Mutations in a nanobody against a DUF4442 domain-containing protein

The target was a DUF4442 domain-containing protein from Parvularculaceae.

Target sequence: MDAREMVKASMVNMVPFARELGVELTEVGDGSAAGRLALNDGIKNHIGTMHAGAMFTLGETVSGGASSGTFAEQLMSIRPLAAQATIRYLKIAKGDLTATAKTSDSGDVLRDRLAADGKVMFTVSVAIMDETGEEVAAMSVDWSVKKL

Starting nanobody (VHH), numbered sequentially along the chain: QVQLVESGGGSVQAGGSLRLSCAASGRTEGILLTAWFRQAPGKERENVAVISREGDSAYYAESVKGRFTISRDNAKNTVYLQMNSLKPEDTAVYYCAAKARDDDSSHAYATGLYWGQGTQVTVSS

Folding the sequences together gives this model.
Amino acid sequence: MDAREMVKASMVNMVPFARELGVELTEVGDGSAAGRLALNDGIKNHIGTMHAGAMFTLGETVSGGASSGTFAEQLMSIRPLAAQATIRYLKIAKGDLTATAKTSDSGDVLRDRLAADGKVMFTVSVAIMDETGEEVAAMSVDWSVKKL
Amino acid sequence: QVQLVESGGGSVQAGGSLRLSCAASGRTEGILLTAWFRQAPGKERENVAVISREGDSAYYAESVKGRFTISRDNAKNTVYLQMNSLKPEDTAVYYCAAKARDDDSSHAYATGLYWGQGTQVTVSS
């Protein structure tokens, strides 16, 4: 199993809140990730659709997958932190959600900066789609990664 | 919070085998990943293998793939490194490390890194 497959298989277990909601990572790449969250009774809002906090959790978790996937071979030796996030809620979400995330720079650039500076800051953009194919939310998550 | 104690190091001739153990104690329920690192004289510490908390996923450095196996006995809170077909280049101090949840709950994904004291492995030609 390669390092990115290990991130994909294990990262949600590192985040108990995301696991409890039912967030799953479906892809982890170099500077990218994808995930899903099925609508269930525990994460509905008062009108029966996906709670805004659950949407945020899906997006933040998938952004963490993109960050960890970028540095997957150094995972034991880094400390990643989400420093800031913004989310725009665009439409009422229908049913199950998916999210895709991408880092602001290529993985090679980010890894080179980490090696040179011992730290790197970057943004992960996240698109959240509902089951009808509509973009229902957009996120920007600022990550800080430092060598230990 | 988490204490790690390595054992099983020693001297062996090239081609031989050793099994290292890493016993964890303290707040072991917070451990997310456990790993073996090694540091040869004059070189930087390098990650050798990583195992998930459940023991169902493992990752290896290219230099040891096919020769080393990391495994976990959850009943004993112990992680092992089986080292086969040892080479003089494997001579190093081997360290167990655990990545565990950070008590700072204000940050998502925050984790700390805990180290054992190390055990010497010497492979003679």

All structures and binding outcomes here were predicted by modelling, not measured.

Round 1. The predicted binding verdict on Leu33Tyr/Leu113Val in the binder: improved. In CDR1, Leu33 had rested against target Met14, Leu75 and Met76. Tyrosine gave up Met76 but reached target Met6 and hydrogen-bonded to Ser10, plausibly suiting a greasy patch with a polar edge. In CDR3, Val113 kept the contact with target Leu148. Elsewhere, binder Ser57 met target Met6, and binder Ala108 formed a backbone hydrogen bond with target Ala82. Neither mutation was tested alone, and the pair became the parent.

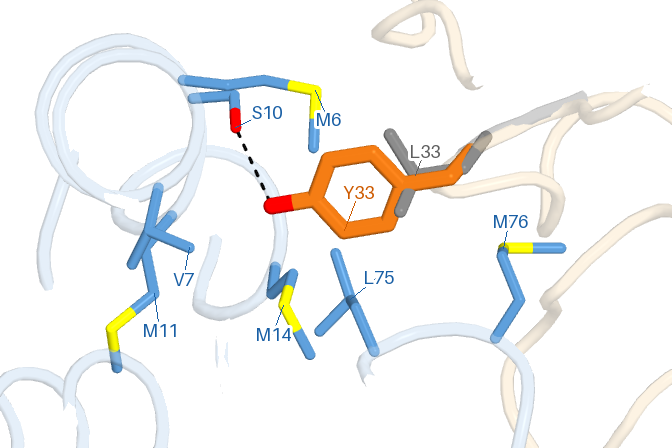
Leu33Tyr, with the old side chain gray, the new one orange and target residues blue, including Met6, Ser10, Met14 and Leu75. Dashes in these pictures mark polar contacts in a single prediction; the text counts only contacts that most of the models share.

Round 2. Ala97Tyr/Tyr109Lys was a large loss for predicted binding, and no reliable complex emerged. In CDR3, Tyr109 had lain against target Val15, Ala82 and Trp143 and hydrogen-bonded to Glu60. Lysine probably replaced that ring poorly, although tyrosine at 97, where alanine had only grazed target Met76, may also have caused crowding. The parent was kept.

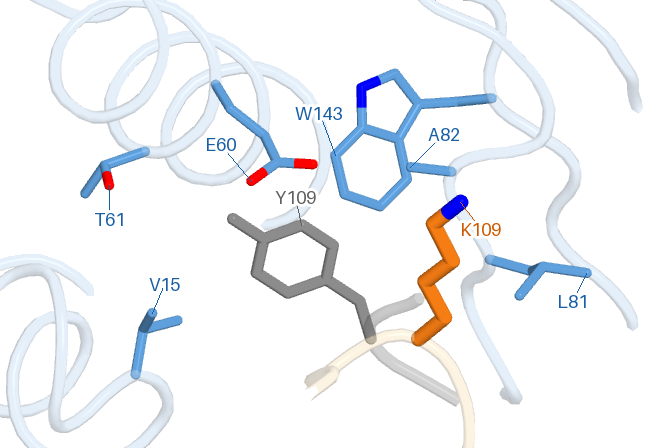
Tyr109Lys with target Val15, Glu60, Ala82 and Trp143.

Round 3. In the model, Lys99Tyr rendered the binder far less sticky toward the target, and it was dropped. Lys99 in CDR3 had hydrogen-bonded to the backbone of target Leu75 and Ile78 while lying along Leu75 and Met76. The mutant could not be placed with confidence. A rigid ring presumably could not imitate a flexible chain offering an ammonium group to backbone carbonyls.

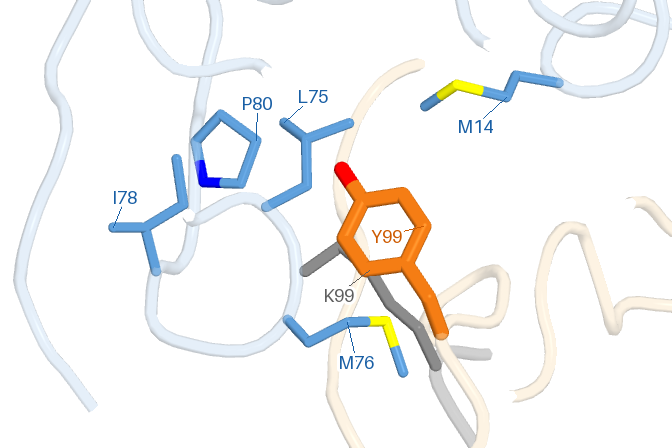
Lys99Tyr with target Leu75, Met76 and Ile78.

Round 4. Ser57Phe/Ala108Tyr yielded a binder predicted to grip the target less firmly than the parent. In CDR2, position 57 traded target Met6 for Met1 and Ala9. In CDR3, Tyr108 only brushed target Leu81, and the backbone bond to Ala82 disappeared. Either change could have been costly, and neither was retained.

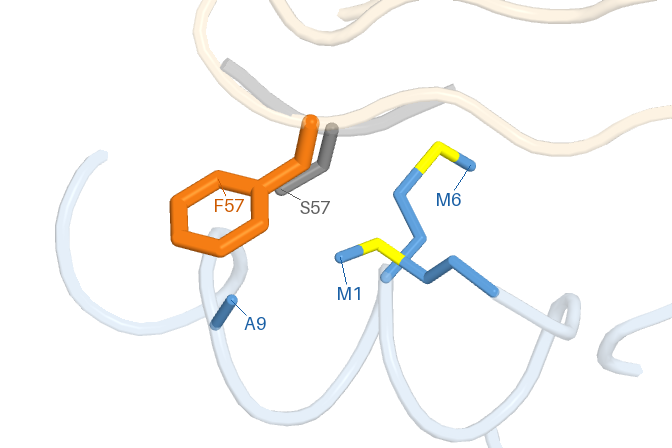
Ser57Phe with target Met1, Met6 and Ala9.

Round 5. The computed verdict on Lys99Asn/Ala108Tyr was that binding worsened greatly. These CDR3 mutations left no trustworthy bound structure and were discarded. Asparagine was probably too short to reach the backbone of target Leu75 and Ile78 as lysine had, but Ala108Tyr, part of the previous losing pair, may have contributed.

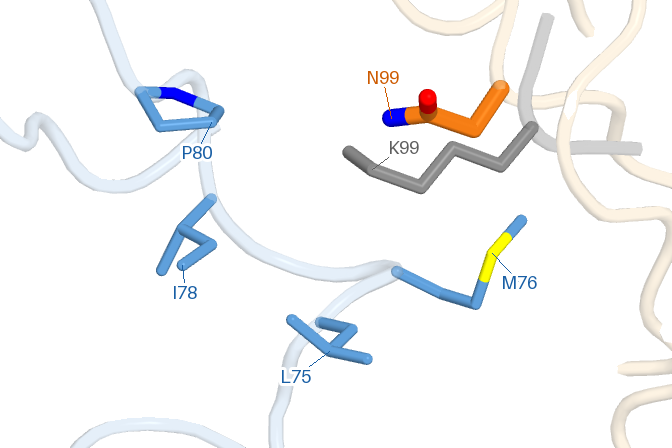
Lys99Asn with target Leu75, Met76, Ile78 and Pro80.

Round 6. Tyr33Glu/Arg53Ser was a severe loss for modelled binding, leaving the binder's position uncertain. Glutamate put a charge where Tyr33 had met target Met6, Met14 and Leu75, which offered little compensation for burying it. Arg53 in CDR2 had only skimmed target Asn13, so position 33 seemed the likelier cause. The parent stood.

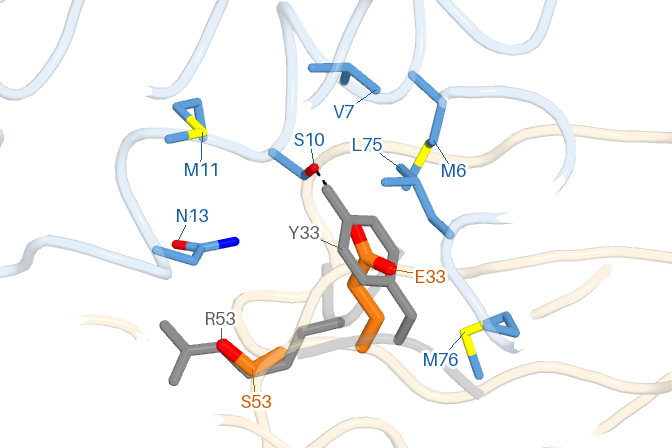
Tyr33Glu/Arg53Ser with target Met6, Ser10, Asn13 and Leu75.

Round 7. Ser52Ala made the binder stickier toward the target in the prediction, and it entered the parent. This CDR2 residue made only glancing contact with target Ser10 before and after, so the contacts did not explain the gain. Removing a hydroxyl that lacked a good partner was one possible reason.

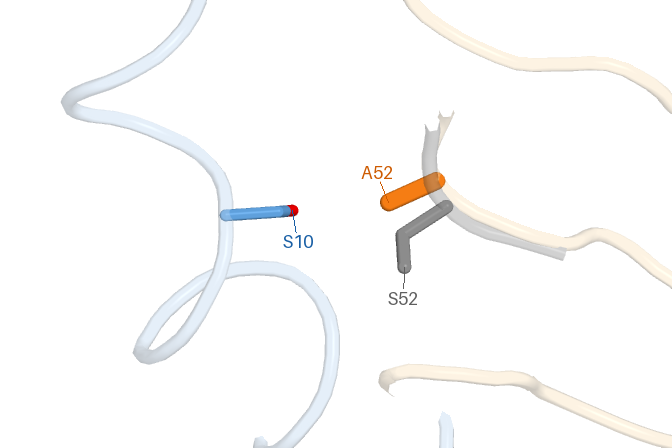
Ser52Ala with target Ser10.

Round 8. Glu54Ser/Gly55Asp gave a binder expected to grip about as firmly as the parent. In CDR2, Glu54 had touched target Asn13 and formed a salt bridge with Arg19. Serine lost the bridge but kept Asn13, reached target Met14 and hydrogen-bonded to the Ser10 backbone, while binder Asp55 newly leaned on that same serine. Binder Ser57 and Tyr109 lost contact with target Met6 and Ala82, respectively. The exchanges apparently cancelled, and the pair was not adopted.

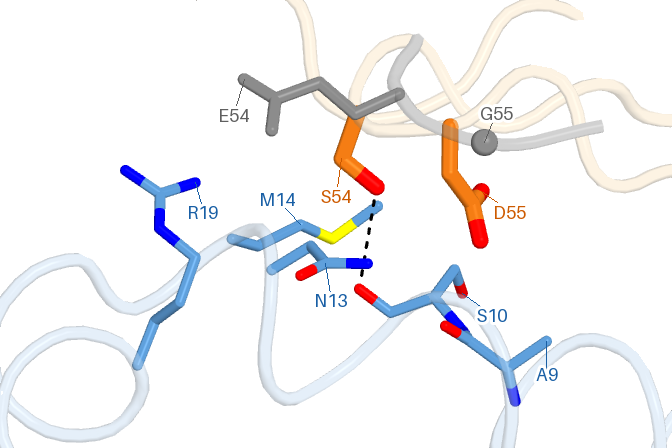
Glu54Ser/Gly55Asp with target Ser10, Asn13, Met14 and Arg19.

Round 9. For Ala108Ser/Gly112Val, the predicted verdict was improved binding, and both CDR3 mutations were carried forward. Ala108 by then only grazed target Glu60, Leu81 and Ala82, and serine was similarly marginal, near target Met14 and Glu60. Position 112 had no lasting target contact in either form, and binder Arg101 drew near the like-charged target Arg19. Nothing in these contacts accounted for the gain, though replacing glycine may have steadied the loop.

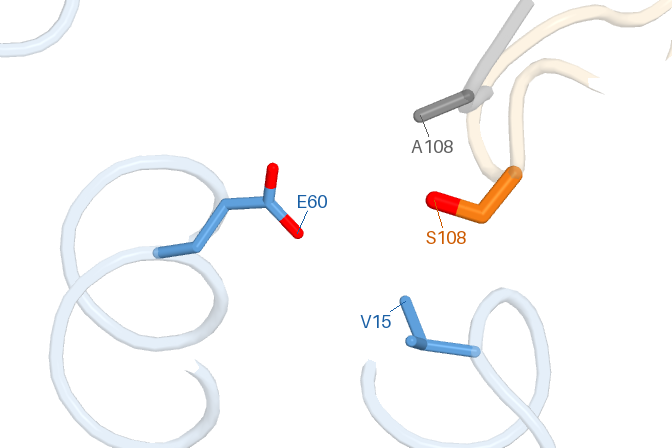
Ala108Ser with target Val15 and Glu60.

Round 10. Lys99Arg/Ser108His was a loss for predicted binding and was set aside. Arginine preserved the bonds to the backbone of target Leu75 and Ile78 and the packing against Met76. Histidine lost serine's light contacts, while binder Arg101 moved away from target Arg19. The cause remained unclear, but extra bulk at either CDR3 position may have fitted less well.

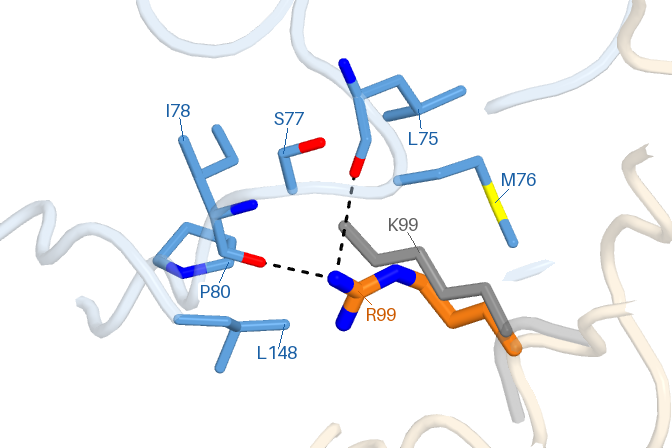
Lys99Arg with target Leu75, Met76 and Ile78.

Round 11. Ser105Tyr left the modelled binder about as sticky toward the target as before. In CDR3, serine had scarcely reached target Arg79, whereas tyrosine settled against Leu81. Binder Tyr109 also picked up target Met14. The added contact brought no evident benefit, and the parent was unchanged.

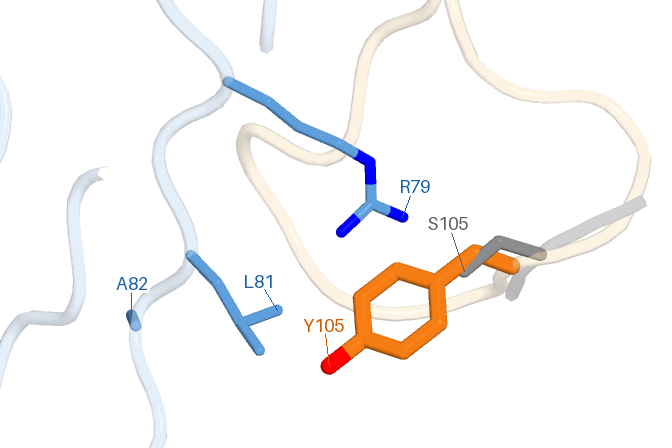
Ser105Tyr with target Arg79, Leu81 and Ala82.

Round 12. Ala35Phe/Ser108Val yielded a binder predicted to grip far less firmly than the parent, with no dependable bound arrangement. Ala35 in CDR1 already sat against target Met76, so a phenyl ring probably had no room. Branched valine, replacing a serine that brushed target Met14 and Glu60, might also have disturbed CDR3. Both were rejected.

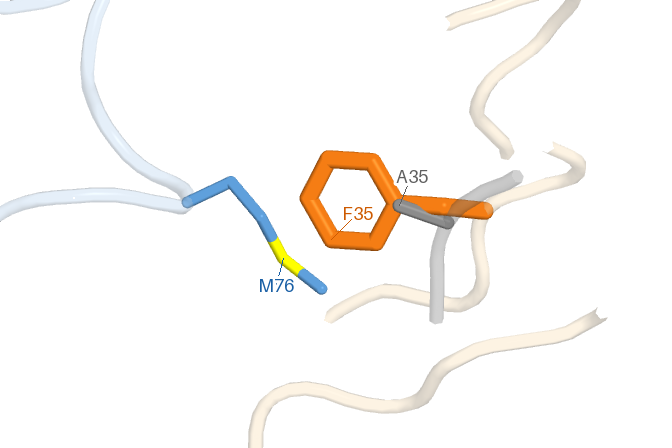
Ala35Phe with target Met76.

Round 13. The modelled binding verdict on Leu32Phe/Asp103Pro: improved. In CDR1, phenylalanine lay against target Met14 as leucine had, while position 103 in CDR3 had no steady partner before or after. Binder Lys99 regained packing with target Leu75, and binder Arg101 withdrew from target Arg19. Binder Arg101 and Tyr109 lost hydrogen bonds to the backbone of target Asn13 and Glu60, respectively. Aromatic contact with sulfur, a stiffer loop or reduced repulsion could each have helped. Both mutations joined the parent.

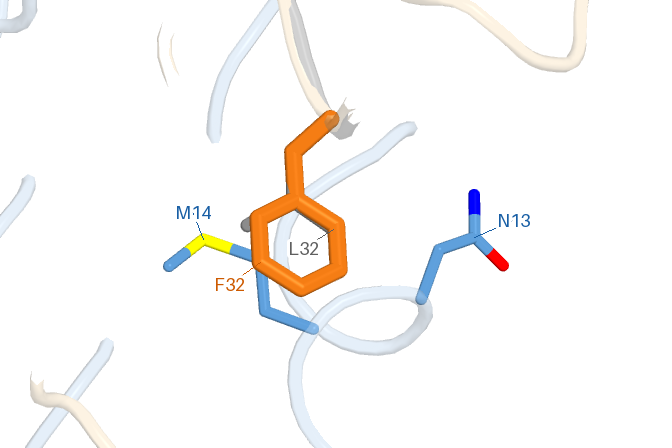
Leu32Phe with target Asn13 and Met14.

Round 14. Tyr33Lys was a large loss for computed binding and was not kept. No credible complex formed once the CDR1 ring that had covered target Met6, Met14 and Leu75 and bonded to Ser10 was gone. Together with round 6, this suggested that the patch tolerated neither sign of charge.

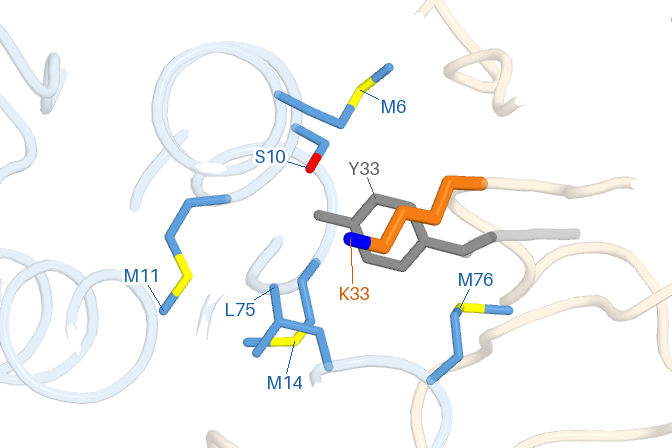
Tyr33Lys with target Met6, Ser10, Met14 and Leu75.

Round 15. Phe32Leu/Asp56Gly rendered the binder neither clearly more nor less sticky in the prediction, so the parent remained. Leucine still met target Met14, position 56 in CDR2 had no consistent target contact either way, and binder Arg101 recovered its bond to the target Asn13 backbone. The ring at 32 thus appeared dispensable, although the accompanying mutation prevented a clean test.

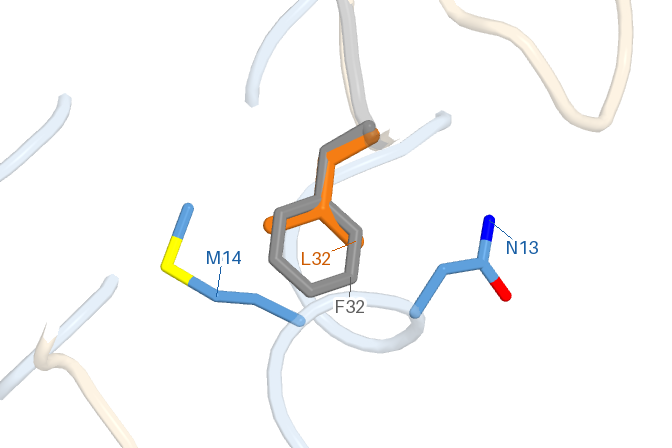
Phe32Leu with target Asn13 and Met14.

Round 16. Tyr59Phe produced a binder expected to hold the target about as firmly as the parent. Either CDR2 ring rested on target Asp2, Ala3 and Met6, suggesting that the hydroxyl added little. Tyrosine was retained.

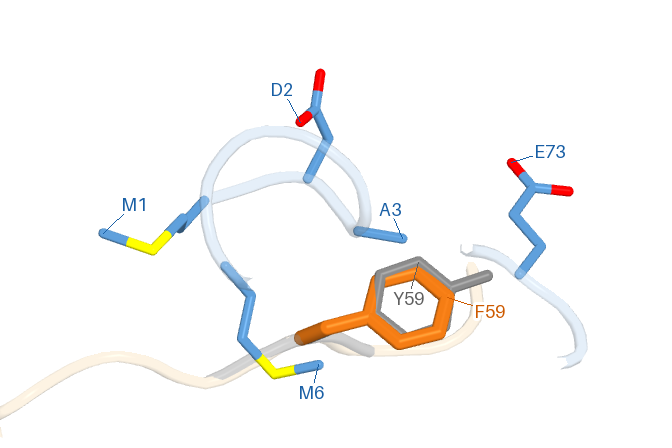
Tyr59Phe with target Asp2, Ala3 and Met6.

The best design was the parent established in round 13, predicted to bind far better than the starting nanobody. It carried Leu32Phe/Leu33Tyr/Ser52Ala/Asp103Pro/Ala108Ser/Gly112Val/Leu113Val.

Final sequence: QVQLVESGGGSVQAGGSLRLSCAASGRTEGIFYTAWFRQAPGKERENVAVIAREGDSAYYAESVKGRFTISRDNAKNTVYLQMNSLKPEDTAVYYCAAKARDPDSSHSYATVVYWGQGTQVTVSS

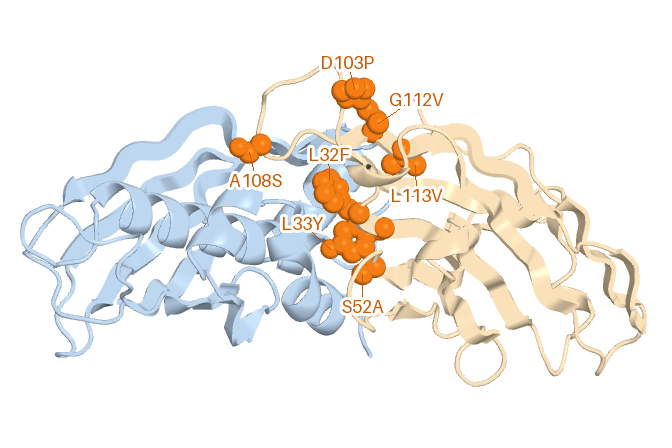
The whole final complex, with the target pale blue, the binder pale orange and side chains that differ from the start as orange spheres.

The predictions favored a binder that covered the target's methionine-rich surface with nonpolar side chains and added a few well-placed polar groups. The clearest preferences were for binder Tyr33, against target Met6, Ser10, Met14 and Leu75, and binder Lys99, reaching the backbone of target Leu75 and Ile78. An aromatic residue at 109, beside target Val15 and Trp143, and a small one at 35, against target Met76, also seemed important, though both were tested only in pairs. Binder Phe37 and Val50 completed the packing around target Met76, while binder Glu54 and Asp102 formed salt bridges with target Arg19 and Arg79, the former apparently replaceable.

At the margins, the models favored alanine at binder position 52 and accepted leucine or phenylalanine at 32 and tyrosine or phenylalanine at 59. Pro103, Ser108, Val112 and Val113 each arrived in a favorable pair, without individual proof of benefit. The changes to avoid, by these predictions, were charge at 33, replacement of Lys99 and, less certainly, loss of the ring at 109 or added bulk at 35, 97 and 108.